# Side-chain changes in an antibody Fv against an HTH HARE-type domain

The target was an HTH HARE-type domain-containing protein from Actinomycetota: MKSLRRPHNELKNAMREHLGSLNGGEASIAEIKESVKPIIGTAPDSSYRSALQDKRYFERVKPGVFRLRE

The starting binder was an antibody Fv: VH: EVQLVQSGAEVKKPGSSVKVSCKASGYTFTPYAMHWVRQAPGQGLEWIGEILPGSGRTNYNQKFKDRATLTVDKSTSTAYMELSSLRSEDTAVYYCARLGVYFYDPDSGSIWGQGTLVTVSS VL: DIQMTQSPSSVSASVGDRVTITCKASQGVSNWFAWYQQKPGKSPKLLIYAASKLASGVPSRFSDSGSGTDFTLTISSLQPEDFATYFCQQAYSTPSTFGGGTKVEIK

This is the structural model for those sequences.
Amino acid sequence: MKSLRRPHNELKNAMREHLGSLNGGEASIAEIKESVKPIIGTAPDSSYRSALQDKRYFERVKPGVFRLRE
Amino acid sequence: EVQLVQSGAEVKKPGSSVKVSCKASGYTFTPYAMHWVRQAPGQGLEWIGEILPGSGRTNYNQKFKDRATLTVDKSTSTAYMELSSLRSEDTAVYYCARLGVYFYDPDSGSIWGQGTLVTVSS
Amino acid sequence: DIQMTQSPSSVSASVGDRVTITCKASQGVSNWFAWYQQKPGKSPKLLIYAASKLASGVPSRFSDSGSGTDFTLTISSLQPEDFATYFCQQAYSTPSTFGGGTKVEIK
């Protein structure tokens, strides 16, 4: 029997690693979703949006575009 | 296990094109940008560009924008760099790399291919 | 483009010596900064990322200090396996740029 990890925490970590691999560390929500989906599997769009509201790690650059906060 | 394996050395004439392949294995391909960096003999490293395998979106060093083309084949986890209008100063070792200078997971550190020597001679 | 000025271009040192290598960015790069080691005929190897964090498997004799524009790589006690060329890198903005390298020779 396995404990199910919360997809939100796993998702947030995958999104941080994706942005950290880019020069400047920024990408659109659509790109982030497409890039991390193979790691974390299916997750609701609201889970991505909720994770990106964590201002400890993410900063909105403009509508629909986020980067890693320093 | 985690590795980037590049295509073999090439000798090219000025004015021609070269396409270098980079096959990724041992990690999930799409979340991480693939970078291309070159190193001329006895010189430092020069960044050519990056491609986001998930979307295919590219960012180029302006120096190479008109001559370099980065692509991926997600089904084979392979990245490609094509450089056209070759000149003698393009002679270098070309690297693909999963570069990250900002990680959360320490196992997501940088991975470099073995390098591909491209020699451009008249 | 952000210029990365690395010095010295080379250093000759003995085993056990403390070696310092500097890298100056032409504008601030925050913590989007890394150091690499490259041995002849080999690909670069990551030493330090996020300006100050030691990469997995890298000995504790390697460290970085500095911020923003001025960064220093220190090898506290040079070992024979540290013979290599060292490069700094910024990934703060496109294009990513590297320092010109510092060749460390053991003698």

The site comprised a helical stretch from Asn13 to Ser21, the loop from Leu22 to Gly25, a second helical stretch from Glu31 to Ile39, and Leu68 and Glu70 at the C-terminal end. Binder residues carry H: (heavy) or L: (light), target residues have no prefix, and numbering is sequential along each chain.

All structures and binding changes were predicted, not measured. Each variant was built on and compared with the baseline, the best design up to that point.

## H:Y104L

In CDR-H3, H:Tyr104 lay against Asn13 and Arg16. Binding-wise, the leucine variant was predicted to be about unchanged, and it was not kept. Leucine preserved both contacts and added packing and a backbone hydrogen bond to Glu17, suggesting that the ring was dispensable.

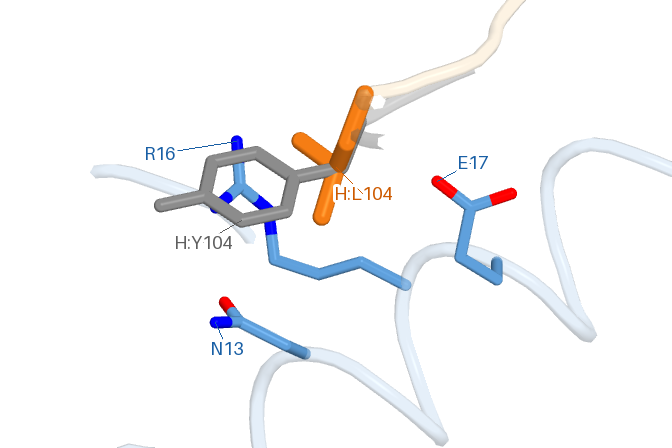
H:Y104L is shown with the old side chain gray, the new one orange, and target Asn13, Arg16 and Glu17 blue. Only one of the repeated predictions is pictured each time, with dashes for its possible hydrogen bonds; the text counts only contacts that most of the models share.

## H:Y104V

The same tyrosine became the smaller valine. This seemed to leave predicted affinity about where it was, so the baseline stood. Valine traded Asn13 for packing and a backbone hydrogen bond to Glu17; contacts gained elsewhere brought no clear benefit.

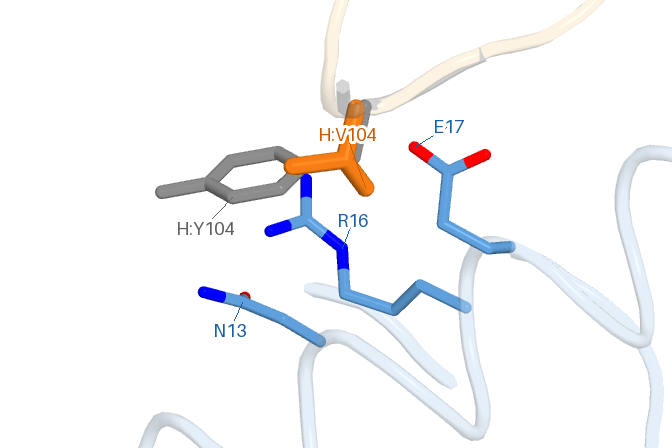
H:Y104V is shown beside target Asn13, Arg16 and Glu17.

## H:D105N + L:W32R

H:Asp105 grazed Glu17, while L:Trp32 in CDR-L1 covered Gly20, Gly25 and Leu68. The model indicated improved binding, and the pair became the baseline. Both new residues made only marginal contact, although L:Ser93 gained a backbone hydrogen bond to Asn23. Removing a negative charge near Glu17 may have helped, but neither change was tested alone.

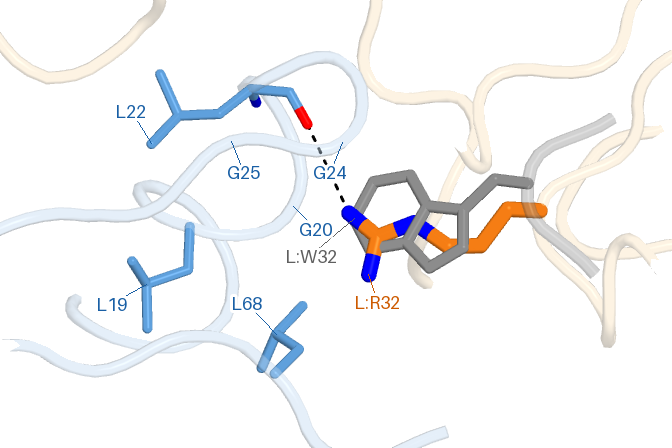
L:W32R is shown with target Gly20, Gly24, Gly25 and Leu68.

## H:R57E

H:Arg57 in CDR-H2 formed a salt bridge with Glu31. Relative to the baseline, glutamate was predicted to disfavor complex formation. It put a negative charge close to Glu31, probably turning attraction into repulsion.

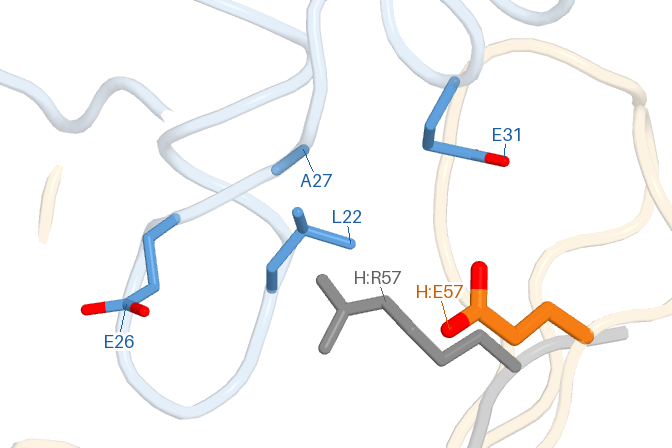
H:R57E is shown near target Glu26 and Glu31.

## H:P31F

H:Pro31 in CDR-H1 touched Ser35 and Ile39, and its backbone hydrogen-bonded to His18. In predicted binding, the phenylalanine variant was improved, and it was carried forward. The backbone bond survived, and the ring met Ala14, Glu17, His18, Val36 and Ile39. A larger hydrophobic side chain probably filled the space between the helices better.

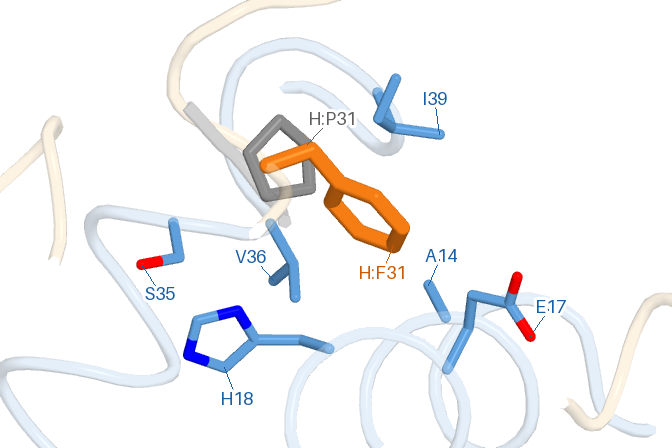
H:P31F is shown among target Ala14, His18, Val36 and Ile39.

## L:R32M + L:S96H

In this baseline, L:Arg32 hydrogen-bonded to the Leu68 backbone, and L:Ser96 in CDR-L3 touched Asn23. The pair appeared to lower computed affinity. Methionine merely rested on Leu68, while histidine added a hydrogen bond to Asn23. Losing arginine's bond may have outweighed that gain.

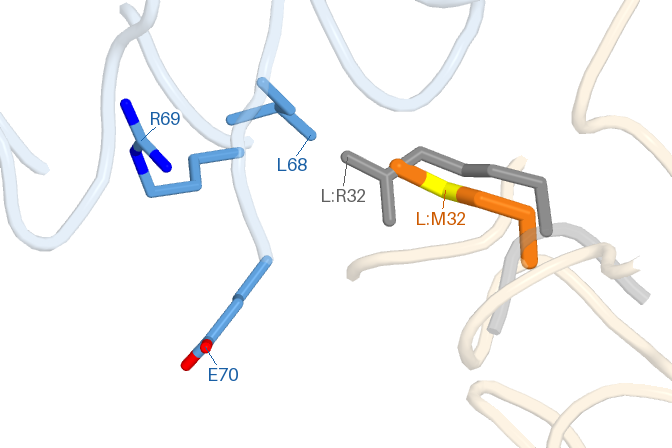
L:R32M is shown beside target Leu68, Arg69 and Glu70.

## H:Y32R + L:Y92Q

H:Tyr32 lay against Glu17 and Ser21 and hydrogen-bonded to the former; L:Tyr92 skimmed Gly24 and Arg67. Modelling returned impaired binding. Arginine kept only Ser21, and glutamine brushed Gly24. Despite its complementary charge, arginine did not engage Glu17, a plausible source of the loss.

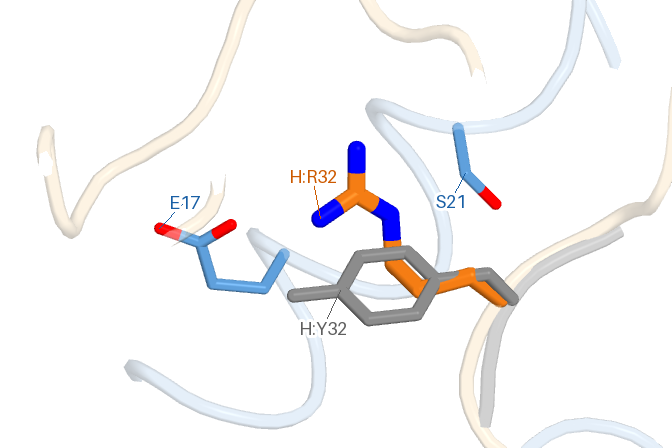
H:Y32R is shown with target Glu17 and Ser21.

## H:G54L

H:Gly54 in CDR-H2 scarcely reached Glu34. Against the baseline, leucine was predicted to disfavor the complex strongly. It contacted Asn13 and Glu17 on the other helix, while packing was lost at Leu22, Glu31 and Leu68. This suggested that the added bulk had displaced the binder.

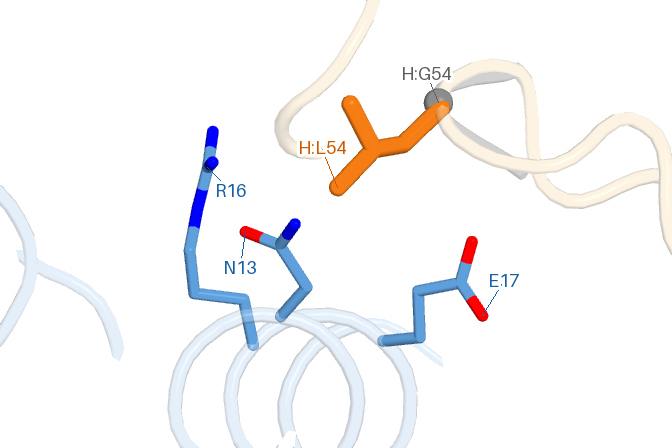
H:G54L is shown near target Asn13, Arg16 and Glu17, with the old binder laid onto the new pose.

## H:Y32R + H:L99S

Arginine again replaced the tyrosine that held Glu17 and Ser21, while serine replaced H:Leu99, a loose neighbor of Ser21. In computed binding, the variant was impaired. Serine remained peripheral, and arginine again missed Glu17. The repetition pointed toward the tyrosine's importance without isolating it.

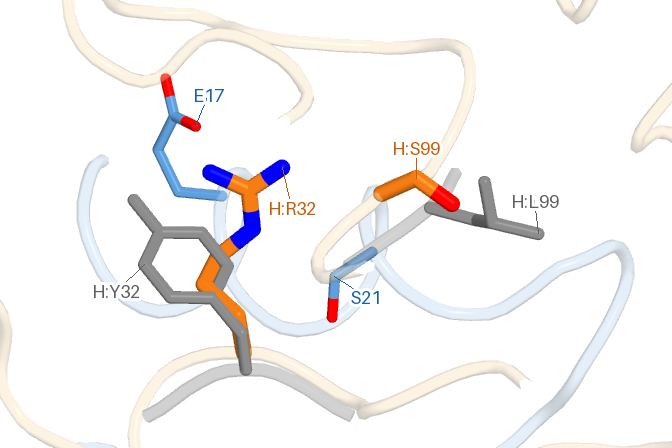
H:Y32R + H:L99S is shown beside target Glu17 and Ser21.

## H:G54L + L:A91S

H:Gly54 grazed Glu34; L:Ala91 in CDR-L3 touched Asn23 and shared a backbone hydrogen bond with Gly24. Together the changes seemed to leave predicted affinity lower. Serine kept the bond but lost Asn23, and leucine now pressed against Glu34. The contacts did not establish why the penalty was milder than with H:G54L alone.

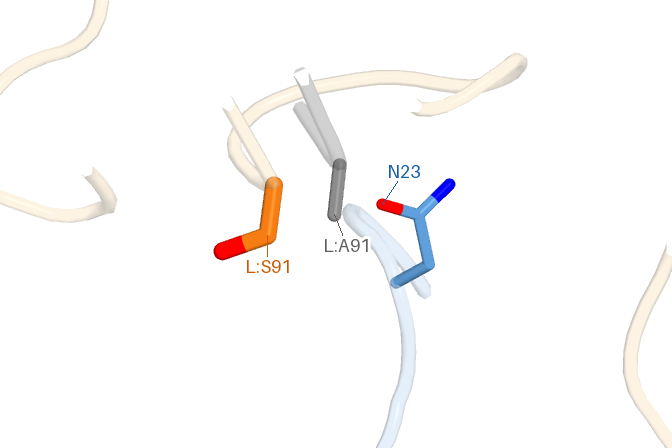
L:A91S is shown next to target Asn23.

## H:A33S + H:L52H

H:Ala33 contacted Ser21 and Leu22, with a backbone hydrogen bond to Ser21, while H:Leu52 lay against Leu22 and Glu31. The model gave severely impaired binding. Both replacements made only glancing contact, and the backbone bond disappeared. Polar side chains probably suited the surface around Leu22 poorly, though their effects could not be separated.

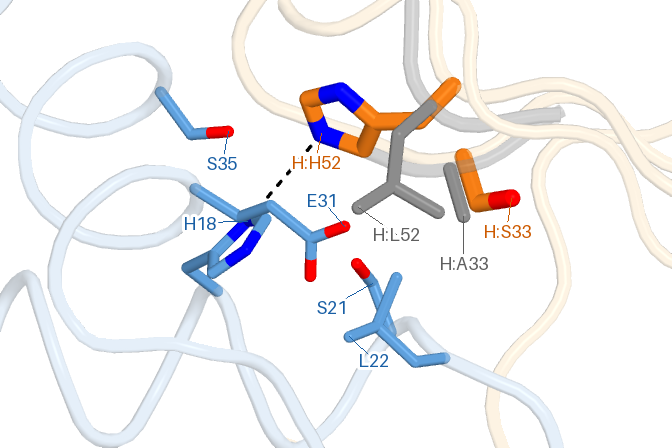
H:A33S + H:L52H is shown with target Ser21, Leu22 and Glu31.

## H:L52W + L:Q89K

H:Leu52 touched Leu22 and Glu31, whereas L:Gln89 had no consistent target contact. Compared with the baseline, the pair was expected to disfavor complex formation greatly. No reliable bound arrangement emerged, so crowding by tryptophan and a poorly accommodated lysine charge remained conjectures.

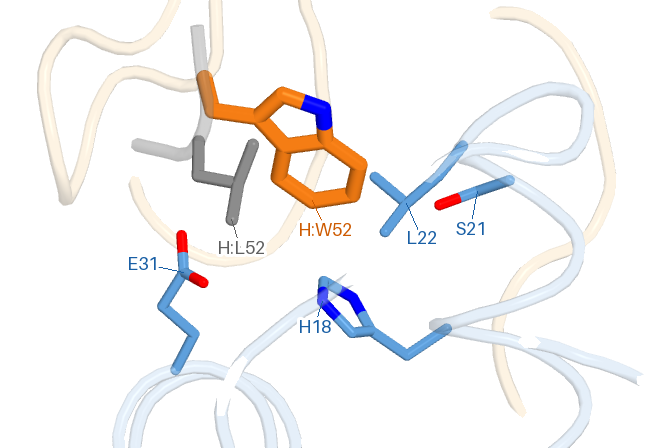
H:L52W is shown with target His18, Ser21, Leu22 and Glu31.

## H:N105K + L:S96N

H:Asn105 made a backbone hydrogen bond to Glu17, and L:Ser96 rested on Asn23. Binding-wise, this variant was predicted to be greatly impaired. The Fv could not be placed with confidence, leaving the loss unexplained by contacts.

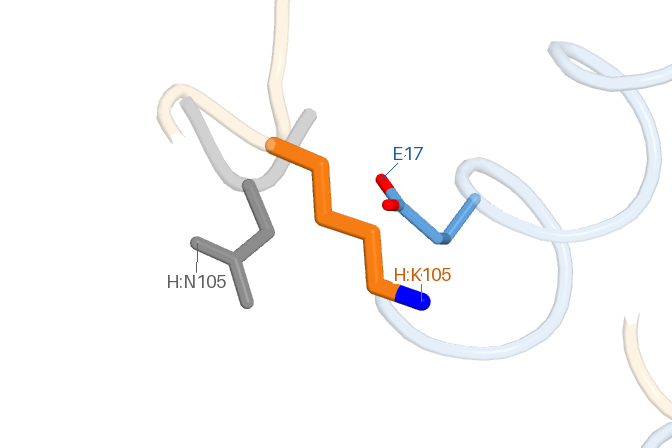
H:N105K is shown near target Glu17, with the variant laid onto the earlier design's pose.

## H:F31I + H:Y104I

H:Phe31 spanned the two helices, while H:Tyr104 touched Asn13 and Arg16 and hydrogen-bonded to Asn13 and Glu17. The two isoleucines appeared to raise predicted affinity and entered the baseline. H:Ile31 retained Val36, Ile39 and the His18 bond; H:Ile104 lay along Asn13, Arg16 and Glu17, keeping its backbone bond to Glu17. Hydrogen bonds also formed from H:Thr30 to the Ser35 backbone and from L:Ser30 to Glu70, perhaps reflecting better overall seating.

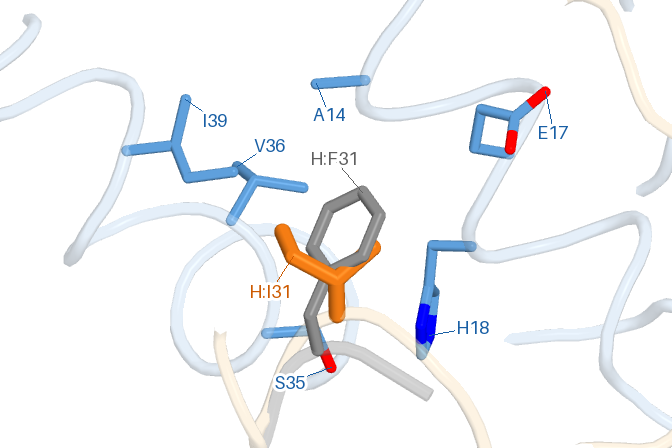
H:F31I is shown among target His18, Ser35, Val36 and Ile39.

## H:R57N + L:T94H

H:Arg57 paired with Glu31 and hydrogen-bonded to the Glu26 backbone; L:Thr94 hydrogen-bonded to Asn23. The modelled result was impaired binding. Histidine maintained a bond to Asn23, but asparagine offered only a neutral hydrogen bond to Glu31. As with H:R57E, the missing salt bridge was a likely cost.

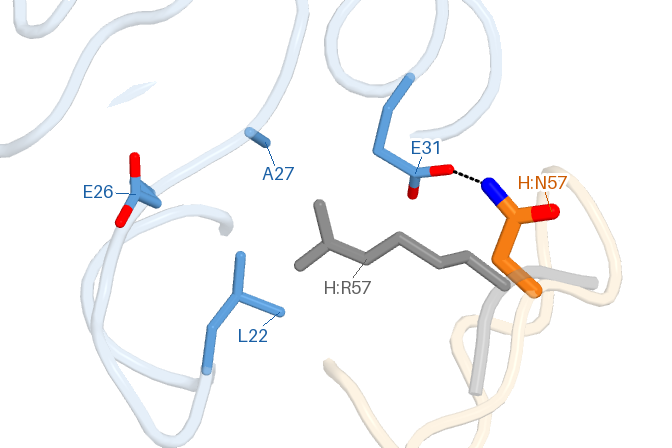
H:R57N is shown near target Glu26 and Glu31.

## H:G54Y + H:I104R

H:Gly54 bordered Glu34, and H:Ile104 contacted Asn13, Arg16 and Glu17. Relative to the baseline, the pair was predicted to disfavor binding sharply. The model settled on no dependable pose. Bulk at H:54 was suspect, given H:G54L, but a positive charge near Arg16 could also have contributed.

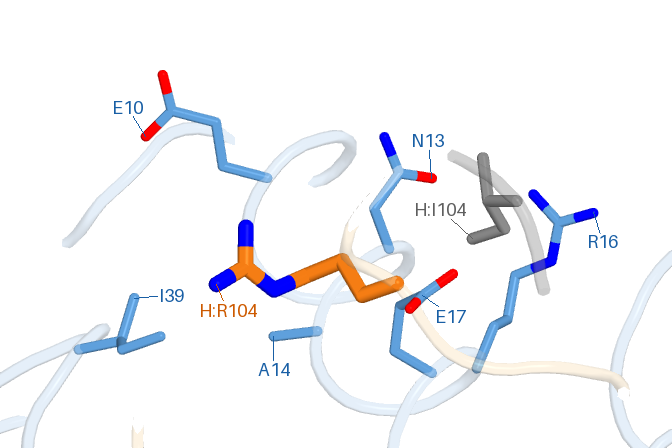
H:I104R is shown near target Asn13, Arg16 and Glu17, with the variant laid onto the earlier design's pose.

## H:T30Y + L:A91N

H:Thr30 touched Ser35 and hydrogen-bonded to its backbone, while L:Ala91 bonded backbone to backbone with Gly24. In predicted binding, the variant was severely impaired. Its placement was too uncertain for contacts to be read; either larger side chain might have obstructed a close approach.

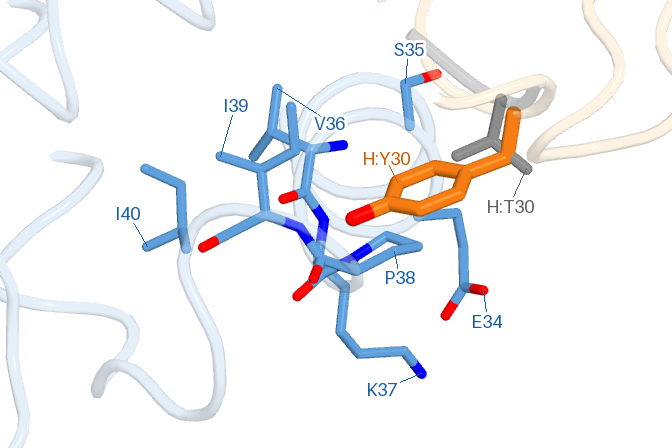
H:T30Y is shown near target Ser35, Pro38 and Ile39, with the variant laid onto the earlier design's pose.

## H:I31L + H:A33G

H:Ile31 touched Val36 and Ile39, and H:Ala33 touched Ser21; their backbones hydrogen-bonded to His18 and Ser21, respectively. The pair seemed to leave computed affinity higher and was kept. Both bonds persisted, leucine met Ala14 and Ile39, and glycine gave up the Ser21 packing. H:Leu52 gained contact with Glu31 and H:Tyr102 with Gly20, suggesting a closer fit that could not be assigned to either change alone.

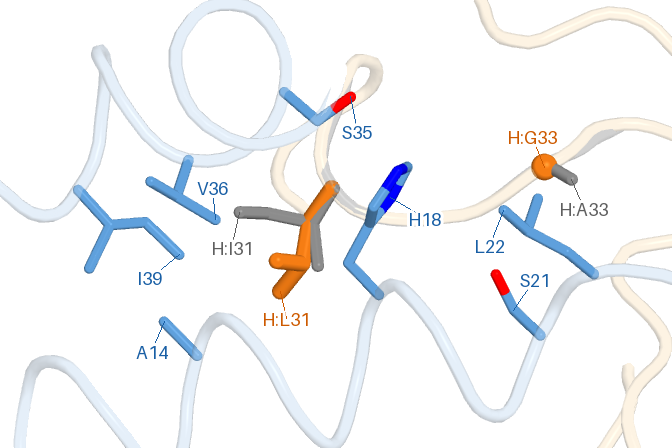
H:I31L + H:A33G is shown with target Ala14, His18, Ser21 and Ile39.

## H:P31L + H:A33G + H:Y104I + H:D105N + L:W32R

The best design overall combined these changes: VH: EVQLVQSGAEVKKPGSSVKVSCKASGYTFTLYGMHWVRQAPGQGLEWIGEILPGSGRTNYNQKFKDRATLTVDKSTSTAYMELSSLRSEDTAVYYCARLGVYFINPDSGSIWGQGTLVTVSS VL: DIQMTQSPSSVSASVGDRVTITCKASQGVSNRFAWYQQKPGKSPKLLIYAASKLASGVPSRFSDSGSGTDFTLTISSLQPEDFATYFCQQAYSTPSTFGGGTKVEIK

It was predicted to bind far better than the starting Fv, and its interface was modelled with confidence.

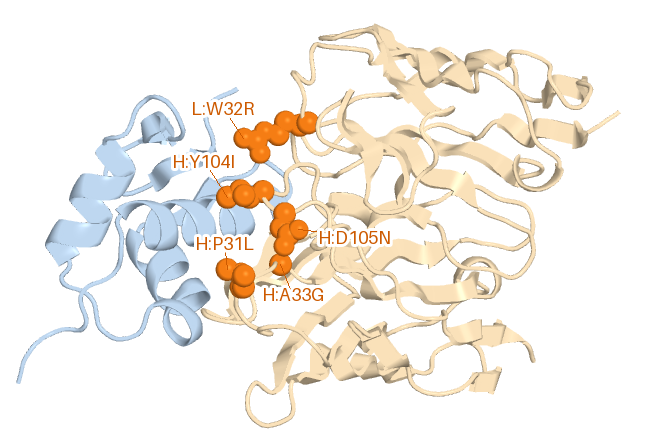
The final complex is shown with the target pale blue, the binder pale orange, and side chains differing from the start as orange spheres.

Along the helices, the predictions favored a hydrophobic side chain larger than proline at H:31, tyrosine at H:32 against Glu17, and arginine at H:57 opposite Glu31. H:104 accepted tyrosine or branched aliphatic residues, with neutral asparagine retained beside it at H:105.

Around the Leu22 loop, they favored leucine at H:52, glycine or alanine at H:33, and alanine at L:91, preserving backbone bonds to Ser21 and Gly24. H:His35, H:Glu50 and H:Val101, never varied, also held the target backbone, as did L:Arg32 at Leu68.

The predictions argued most directly against negative charge at H:57 and bulk in place of H:Gly54. Paired changes added cautions against polar replacements facing Leu22 and larger side chains at H:30, H:52 or L:91.